Interviewer: What is the target?

Designer: Hcp from Comamonadaceae, the protein that forms the tube of the type VI secretion system.

Interviewer: Which site does the binder cover?

Designer: A stretch of beta sheet, including a strand edge, and the neighboring helices. All structures and binding outcomes here come from computation, not measurement.

Interviewer: The target sequence is: MSLYSIDNLLQLTRLAHTNQMGADLVMAMENSGTPVTGDNVRRYPDGKPRLDMVGMSWGLASATIGGAAQGPRSYAPLTVVRQADSASAILTQLTNNRAANLRATISKYLAGGDASVTADTLPMFELKIDEAQITAQYFITAPGDVMLYEILVFSYRKIEIKTAPQQGTGSRGATRECQIIVASMS

The starting design, a 63-residue minibinder, is: GVIVMFTFGPKSDEEAVEQLREIYNSMRKHMDLMSALFVLAFVAYEYFPTDEEIKKALEEVQQ

Structure prediction before any mutation:
Amino acid sequence: MSLYSIDNLLQLTRLAHTNQMGADLVMAMENSGTPVTGDNVRRYPDGKPRLDMVGMSWGLASATIGGAAQGPRSYAPLTVVRQADSASAILTQLTNNRAANLRATISKYLAGGDASVTADTLPMFELKIDEAQITAQYFITAPGDVMLYEILVFSYRKIEIKTAPQQGTGSRGATRECQIIVASMS
Amino acid sequence: GVIVMFTFGPKSDEEAVEQLREIYNSMRKHMDLMSALFVLAFVAYEYFPTDEEIKKALEEVQQ
């Protein structure tokens, strides 16, 4: 088994968990065009509601042979960590009903853009999945804590990554993007 | 599928590791290894006060 150093994983997770700039990771989710709303009341430049998130995990890899990527590509499901809120029951309904035309757009904004989001505040990173389905939903509570974690696992047929450079004045440079269509198998 | 919530109240470090192992094993049915470890690291902060204890627990869970 090829493992990352657990020390490195914990350092990254600590930054995400304790942090700091965490209010700036959000997800706009739609079921066949109908937005899913939760407890996040912040306004965003596109007028679409967002769900708060704690973290996300996604990856794309190919096995290497002799230093070359020669094995088949592996596209991870998208895993989202969030605190349960008023959207959670709708997400359960979508999972239970096997809704299969979900769209989720995850946006990372610069720190300080939450309550003061303006037309000039654009995300530095976006990840969008289309024709998506929630394949698993977990609710996890910790000992003696009021926090209720919600874990969502998505399959998808399409994924798009957009990034833009951050500039010192808060403006954005040109957007760079990649779109991937995963095989049409279930 | 929707997964049943776990109720947590470990009486010992060993029980805490076993609760984390149950969560990890369930999630691995639906997500890749790195995603499962990523989620488990968030949850482990609720069980142990120090990074060293969390690291040890995560290593034990993977065995």

How do they meet?

Designer: The binder's opening strand pairs with the target's strand around Q137. Its first helix covers target Y138 and I140, its second lies between the sheet and the target's N-terminal helix, and its third reaches target I6, D7, L10 and R14. Each mutant is compared with the parent sequence, meaning the best design so far.

Interviewer: Should I prioritize T7L with V43A when choosing which binders to make?

Designer: No, predicted binding falls sharply. In the parent sequence, loop residue T7 only grazes target T141, while V43 in the second helix rests against target I140. The mutant has no reliable pose to inspect. Alanine may leave a hollow beside I140, and leucine removes a polar group from the loop, but either could be responsible.

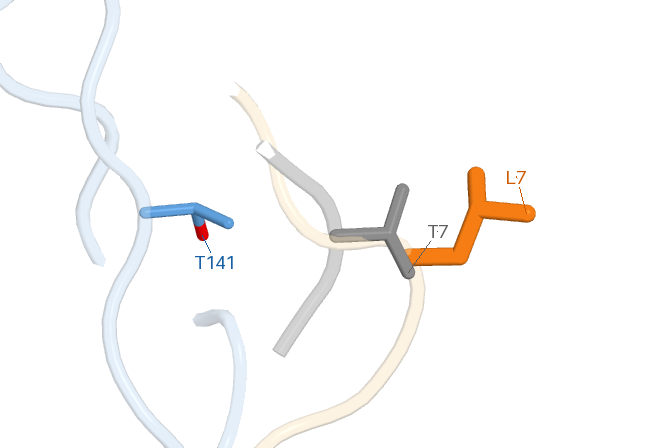
T7L near target T141, with the old side chain gray, the new one orange and target residues blue. In every panel, a dashed line is a polar contact in that particular model; the text counts only contacts that most of the models share.

Interviewer: Rate F38R with E46K as positive, negative or null for affinity.

Designer: Strongly negative, the predictions say. Both sit in the binder's second helix. F38 lies on target G55, M56, S57 and V81, while E46 touches target A142 and hydrogen-bonds to Y149. The mutant finds no convincing placement. Lysine might seem attractive near the target's acidic D145, but arginine puts a charge where a hydrophobic ring covered the sheet, which could outweigh any benefit.

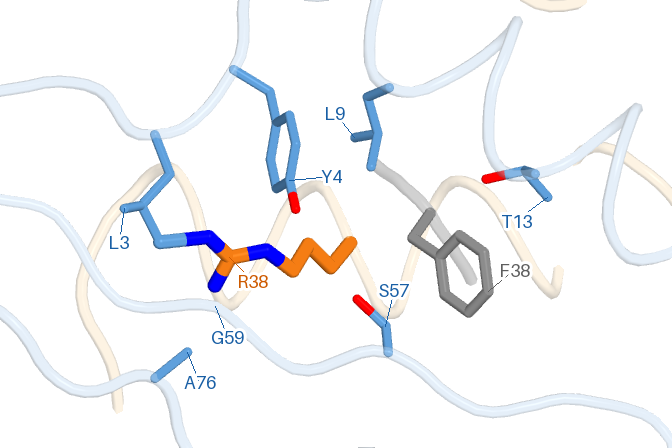
F38R with target residues including L9, T13 and S57.

Interviewer: Does V2I with E46N hurt or help binding?

Designer: Neither; predicted binding is about the same. Binder residue 2 keeps target T95 and trades T92 for N96. Asparagine at 46 avoids the like charge near target D145 and keeps A142, but gives up Y149. Binder E59 also leaves target I6. Gains and losses may cancel, and the parent sequence stays.

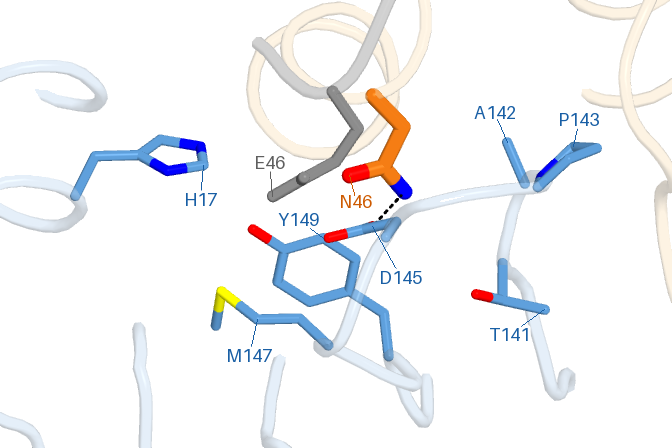
E46N with target A142, D145 and Y149.

Interviewer: Describe the consequence of M27L, S35L and A41L.

Designer: Decline, predicted to be steep. M27 in the first helix contacts target Y138. In the second helix, S35 hydrogen-bonds to target S57 and A41 sits against T13. No trustworthy pose emerges for the mutant. Leucine cannot make serine's side-chain hydrogen bond, and enlarging two small interface residues may cause crowding, though no mutation is isolated.

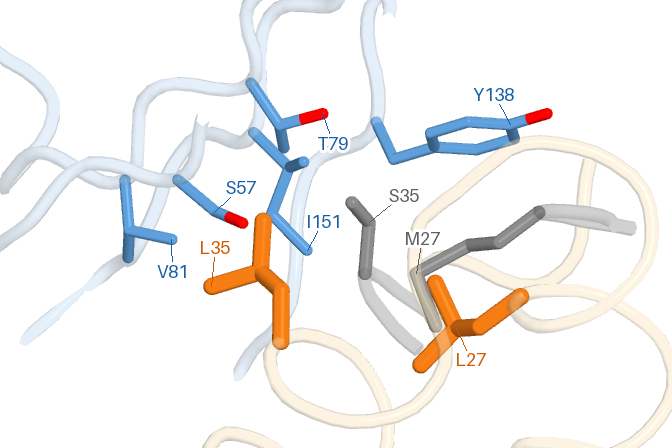
S35L and M27L with target S57, T79, Y138 and I151.

Interviewer: How would I3W with L33G change the interaction?

Designer: It is predicted to weaken it. Tryptophan in the binder's strand keeps the contacts with target Q137 and Y138 and adds backbone pairing with F139. However, binder M27 and E46 lose their hydrogen bonds to target Y138 and Y149. Residue 33 has no steady target contact before or after, but glycine could loosen the second helix, or the large ring could displace its neighbors.

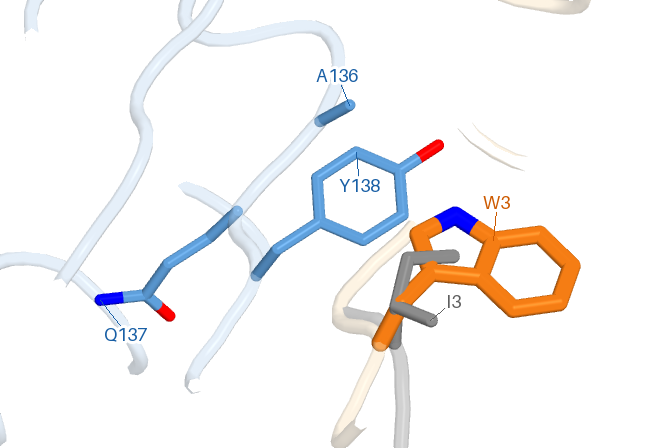
I3W with target A136, Q137 and Y138.

Interviewer: Would Y47W with E59D count as affinity-maturing?

Designer: No, it erodes predicted affinity. At the end of the second helix, tryptophan keeps target P143 and adds A142, while the shorter aspartate in the third helix hardly reaches target I6. Binder M31 and E46 gain contacts, but the binder's strand loses some with target Q137, T92 and Y138. Those losses may matter more.

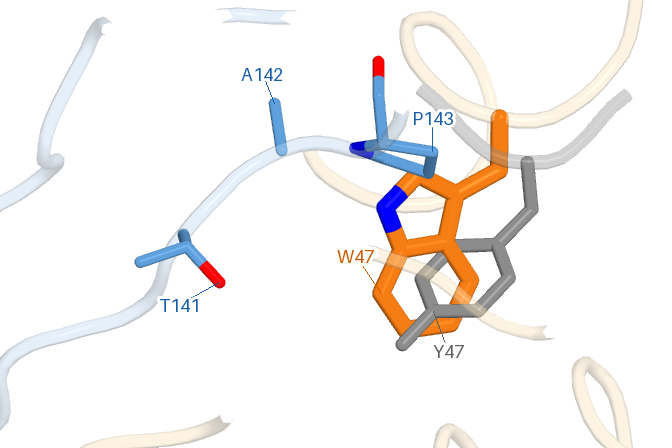
Y47W with target T141, A142 and P143.

Interviewer: Should I prioritize V2I with M5Q?

Designer: No, expected binding falls. Both are in the binder's strand, where V2 meets target T92 and T95 and M5 brushes F139. The mutant's placement is too uncertain to read. Since V2I appeared in a mutant that held level, suspicion falls on glutamine, which may be too polar here.

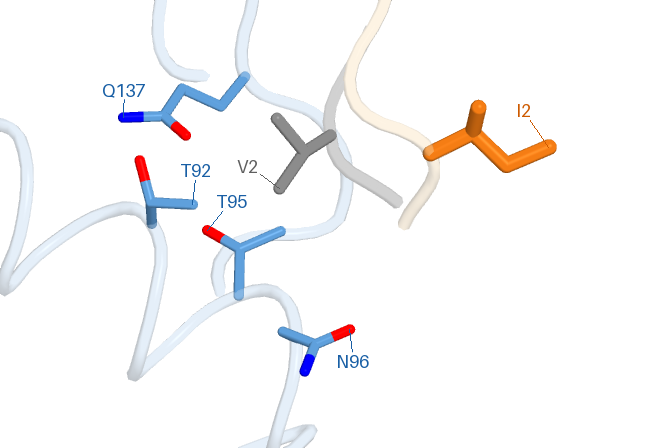
V2I with target T92, T95, N96 and Q137.

Interviewer: How do you rate F38N, L58V and E59Q together?

Designer: Most likely negative, with a large predicted drop and no dependable pose. Binder L58 and E59 both lean on target I6 in the parent sequence, and valine shortens that reach. Asparagine replaces the F38 ring on the target's sheet with a small polar group. As with arginine, losing hydrophobic cover there is a plausible cause, though the other mutations may contribute.

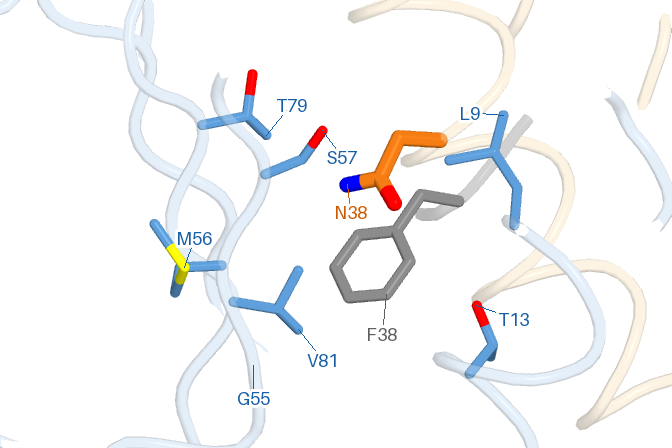
F38N with target G55, M56, S57 and V81 among its neighbors.

Interviewer: Does the combination of V2F, M34Q and V39I hurt or help?

Designer: It hurts badly in the predictions. Binder V2 normally sits by target T92 and T95, M34 against Y4, and V39 against I151. The two enlargements might overfill their spaces, and glutamine makes a greasy contact polar. Without a credible pose for the mutant, I cannot separate these possibilities.

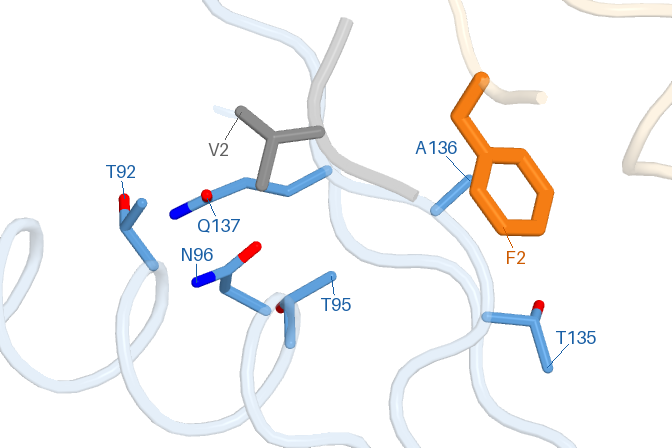
V2F, laid onto the earlier design's pose, near target T92, T95 and Q137.

Interviewer: What follows from T7N with F42I?

Designer: Improvement, as modelled. Where threonine skimmed target T141, asparagine hydrogen-bonds to its backbone, and the binder's own backbone bonds to T141 too. In the second helix, F42 spanned target T13, A16, H17, V54 and V81; isoleucine settles on V81 and Y149. Binder V2 gains target F139, while V43 leaves I140. A better-secured loop, a more compact fit at 42, or both could explain it. This mutant becomes the parent sequence.

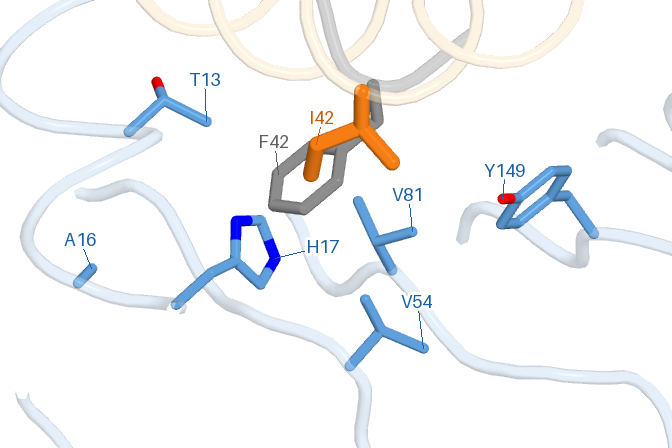
F42I with target T13, H17, V54, V81 and Y149.

Interviewer: How would M5T with K55M change the interaction?

Designer: The predictions have it weakening. In this parent sequence, binder M5 touches target Y138 and pairs with the backbone of F139 and T141. Threonine keeps the pairing but loses Y138. In the third helix, methionine gives up lysine's salt bridge to target D7 and contact with I6, touching L10 instead. Binder S26 also loses target Y138, and N7 its bond to the T141 backbone. Both the lost packing and the lost charge pair are plausible costs.

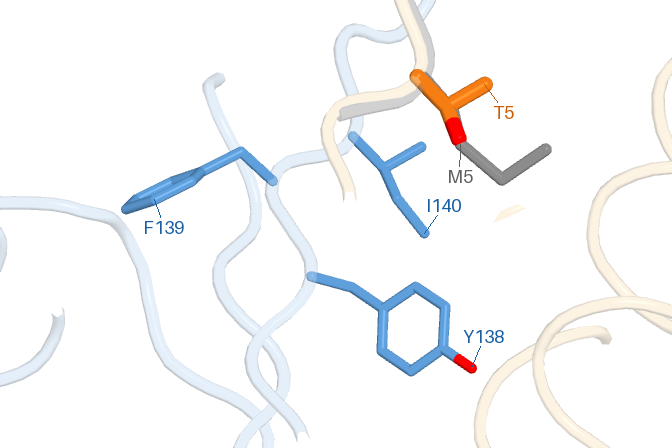
M5T with target Y138, F139 and I140.

Interviewer: Is L33E with Y45R an affinity-maturing change?

Designer: Yes, predicted affinity rises. Binder Y45, in the second helix, now only skirts target L10, T13 and R14. Arginine hydrogen-bonds to T13 and the L10 backbone and lies against R14 and H17. Those contacts may outweigh the like charge of R14. Binder F38 also gains target T13. Residue 33 loses the contact with target Y4 that it makes in this parent sequence, though glutamate may suit an exposed spot. Both mutations carry forward.

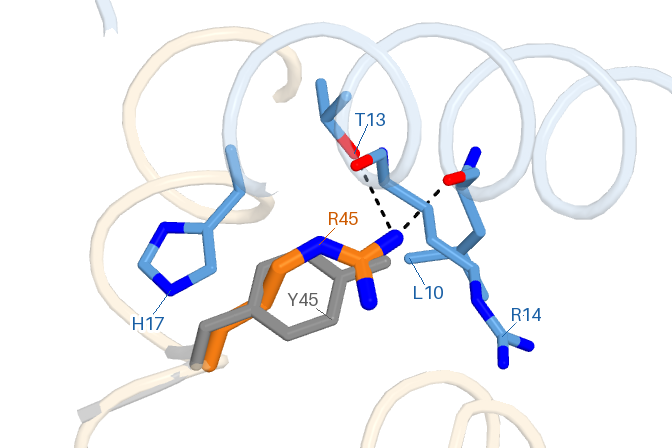
Y45R with target L10, T13, R14 and H17.

Interviewer: Should I prioritize M34D with V43I?

Designer: No particular reason to; computed binding is about unchanged. Binder residue 34 trades target M1 for S2, L3 and Y4, hydrogen-bonding to S2 and the L3 backbone. Isoleucine at 43 keeps target Y149 and adds I140. Meanwhile, binder S26 and K55 lose packing against target Y138 and L10. New contacts do not guarantee a gain, and neither mutation is kept from this mutant.

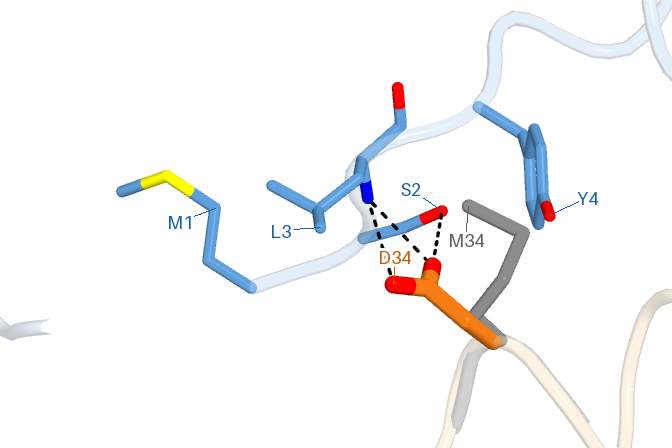
M34D with target M1, S2, L3 and Y4.

Interviewer: Is M31L with L37Y positive, negative or null?

Designer: Negative, by a wide predicted margin. In the binder's loop, leucine at 31 keeps target T79 and adds V153. In the second helix, L37 nestles against target M1 and L9, which tyrosine scarcely touches. Binder M5 and S26 also lose their side-chain contacts with target Y138. A poorly fitting ring or the branched leucine may shift the binder, but the contacts don't fully explain so large a drop.

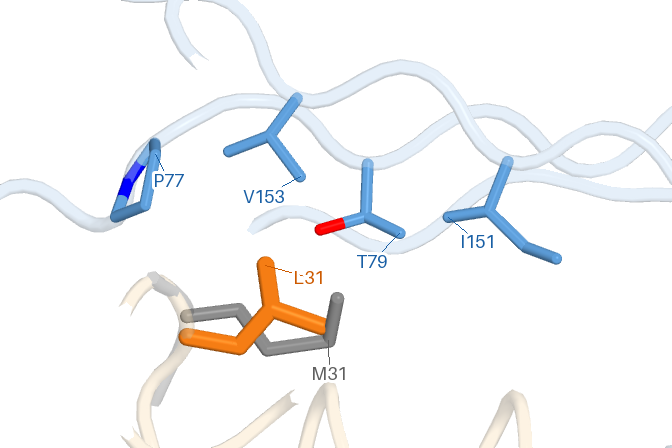
M31L with target P77, T79, I151 and V153.

Interviewer: Does G1T with F38L hurt or help?

Designer: It hurts predicted binding. Threonine preserves the binder's backbone bonds to target T135 and Q137. Leucine at 38 keeps target L9 and S57 but loses T13, G55, M56 and V81, and binder S35 slips off target T79. Being hydrophobic seems insufficient here: the broad, flat ring probably matters, although G1T could share the cost.

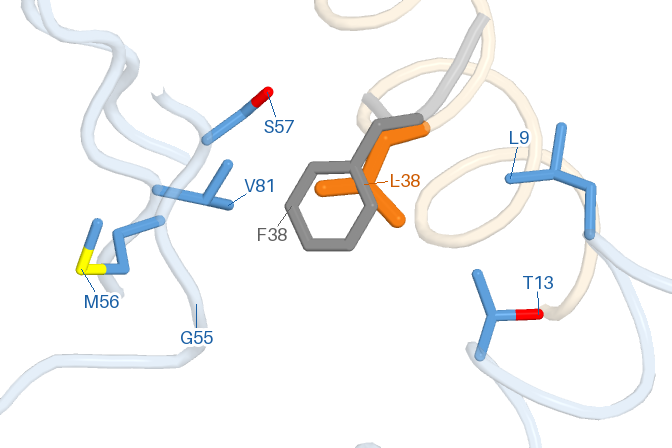
F38L with target L9, T13, G55, M56, S57 and V81.

Interviewer: Give me a verdict on I23M, M27F and V43I.

Designer: Improvement, by prediction. In the first helix, methionine at 23 keeps target I140. Phenylalanine at 27 loses a backbone hydrogen bond to target Y138 but spreads across Y138, I140 and I151. Isoleucine at 43 adds target I140 to Y149. Binder M31 gains target V153, while S35 loses T79. Together they appear to fill out a hydrophobic cluster around I140. V43I brought no net gain alongside M34D, so the first-helix mutations may matter more, but none is isolated. All three are kept.

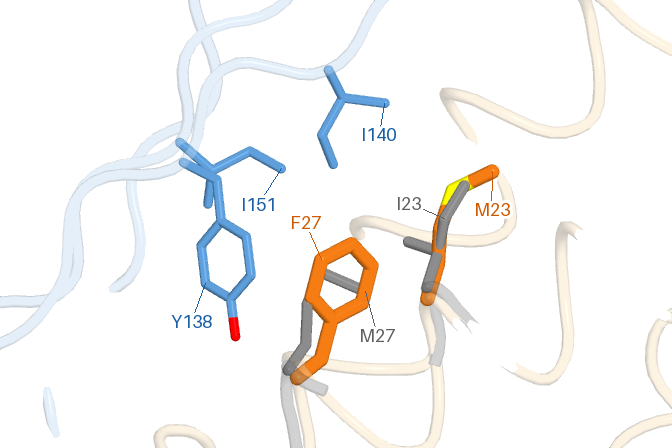
M27F and I23M with target Y138, I140 and I151.

Interviewer: Which design is best overall?

Designer: That last mutant, which carries T7N, I23M, M27F, L33E, F42I, V43I and Y45R. It is predicted to bind far better than the start, with a confidently modelled interface. Its sequence is: GVIVMFNFGPKSDEEAVEQLREMYNSFRKHMDEMSALFVLAIIAREYFPTDEEIKKALEEVQQ

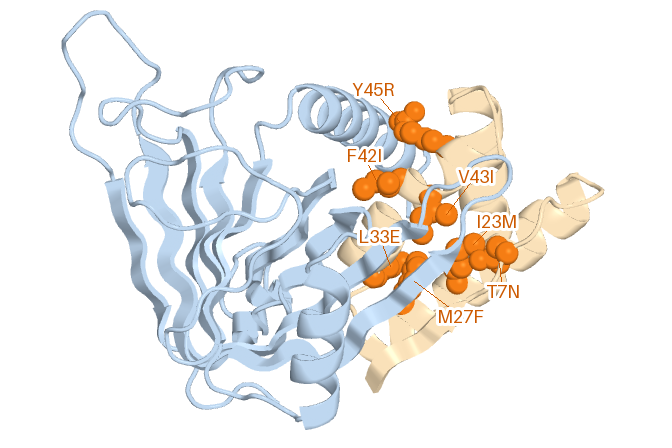
The whole final complex, with the target pale blue, the binder pale orange and side chains that differ from the start as orange spheres.

Interviewer: What does this target want from a binder?

Designer: The predictions favor a strand that pairs along target T135 to T141, with methionine at binder position 5 and asparagine at 7. They favor hydrophobic cover over target Y138, I140 and I151, supplied by binder M23, F27 and I43. In the second helix, they favor phenylalanine at 38 across the sheet, a compact isoleucine at 42, and arginine at 45 hydrogen-bonding to the target's helix. The best design also retains small residues at 35 and 41, and salt bridges from binder D51 and K55 to target R14 and D7.

They disfavor mutants that replace F38, put a polar residue at 5, shrink 43, or add bulk at 35, 37 or 41. Losing contact with target Y138 is a recurring warning sign. Because the mutations always come in groups, each single-position preference remains an inference.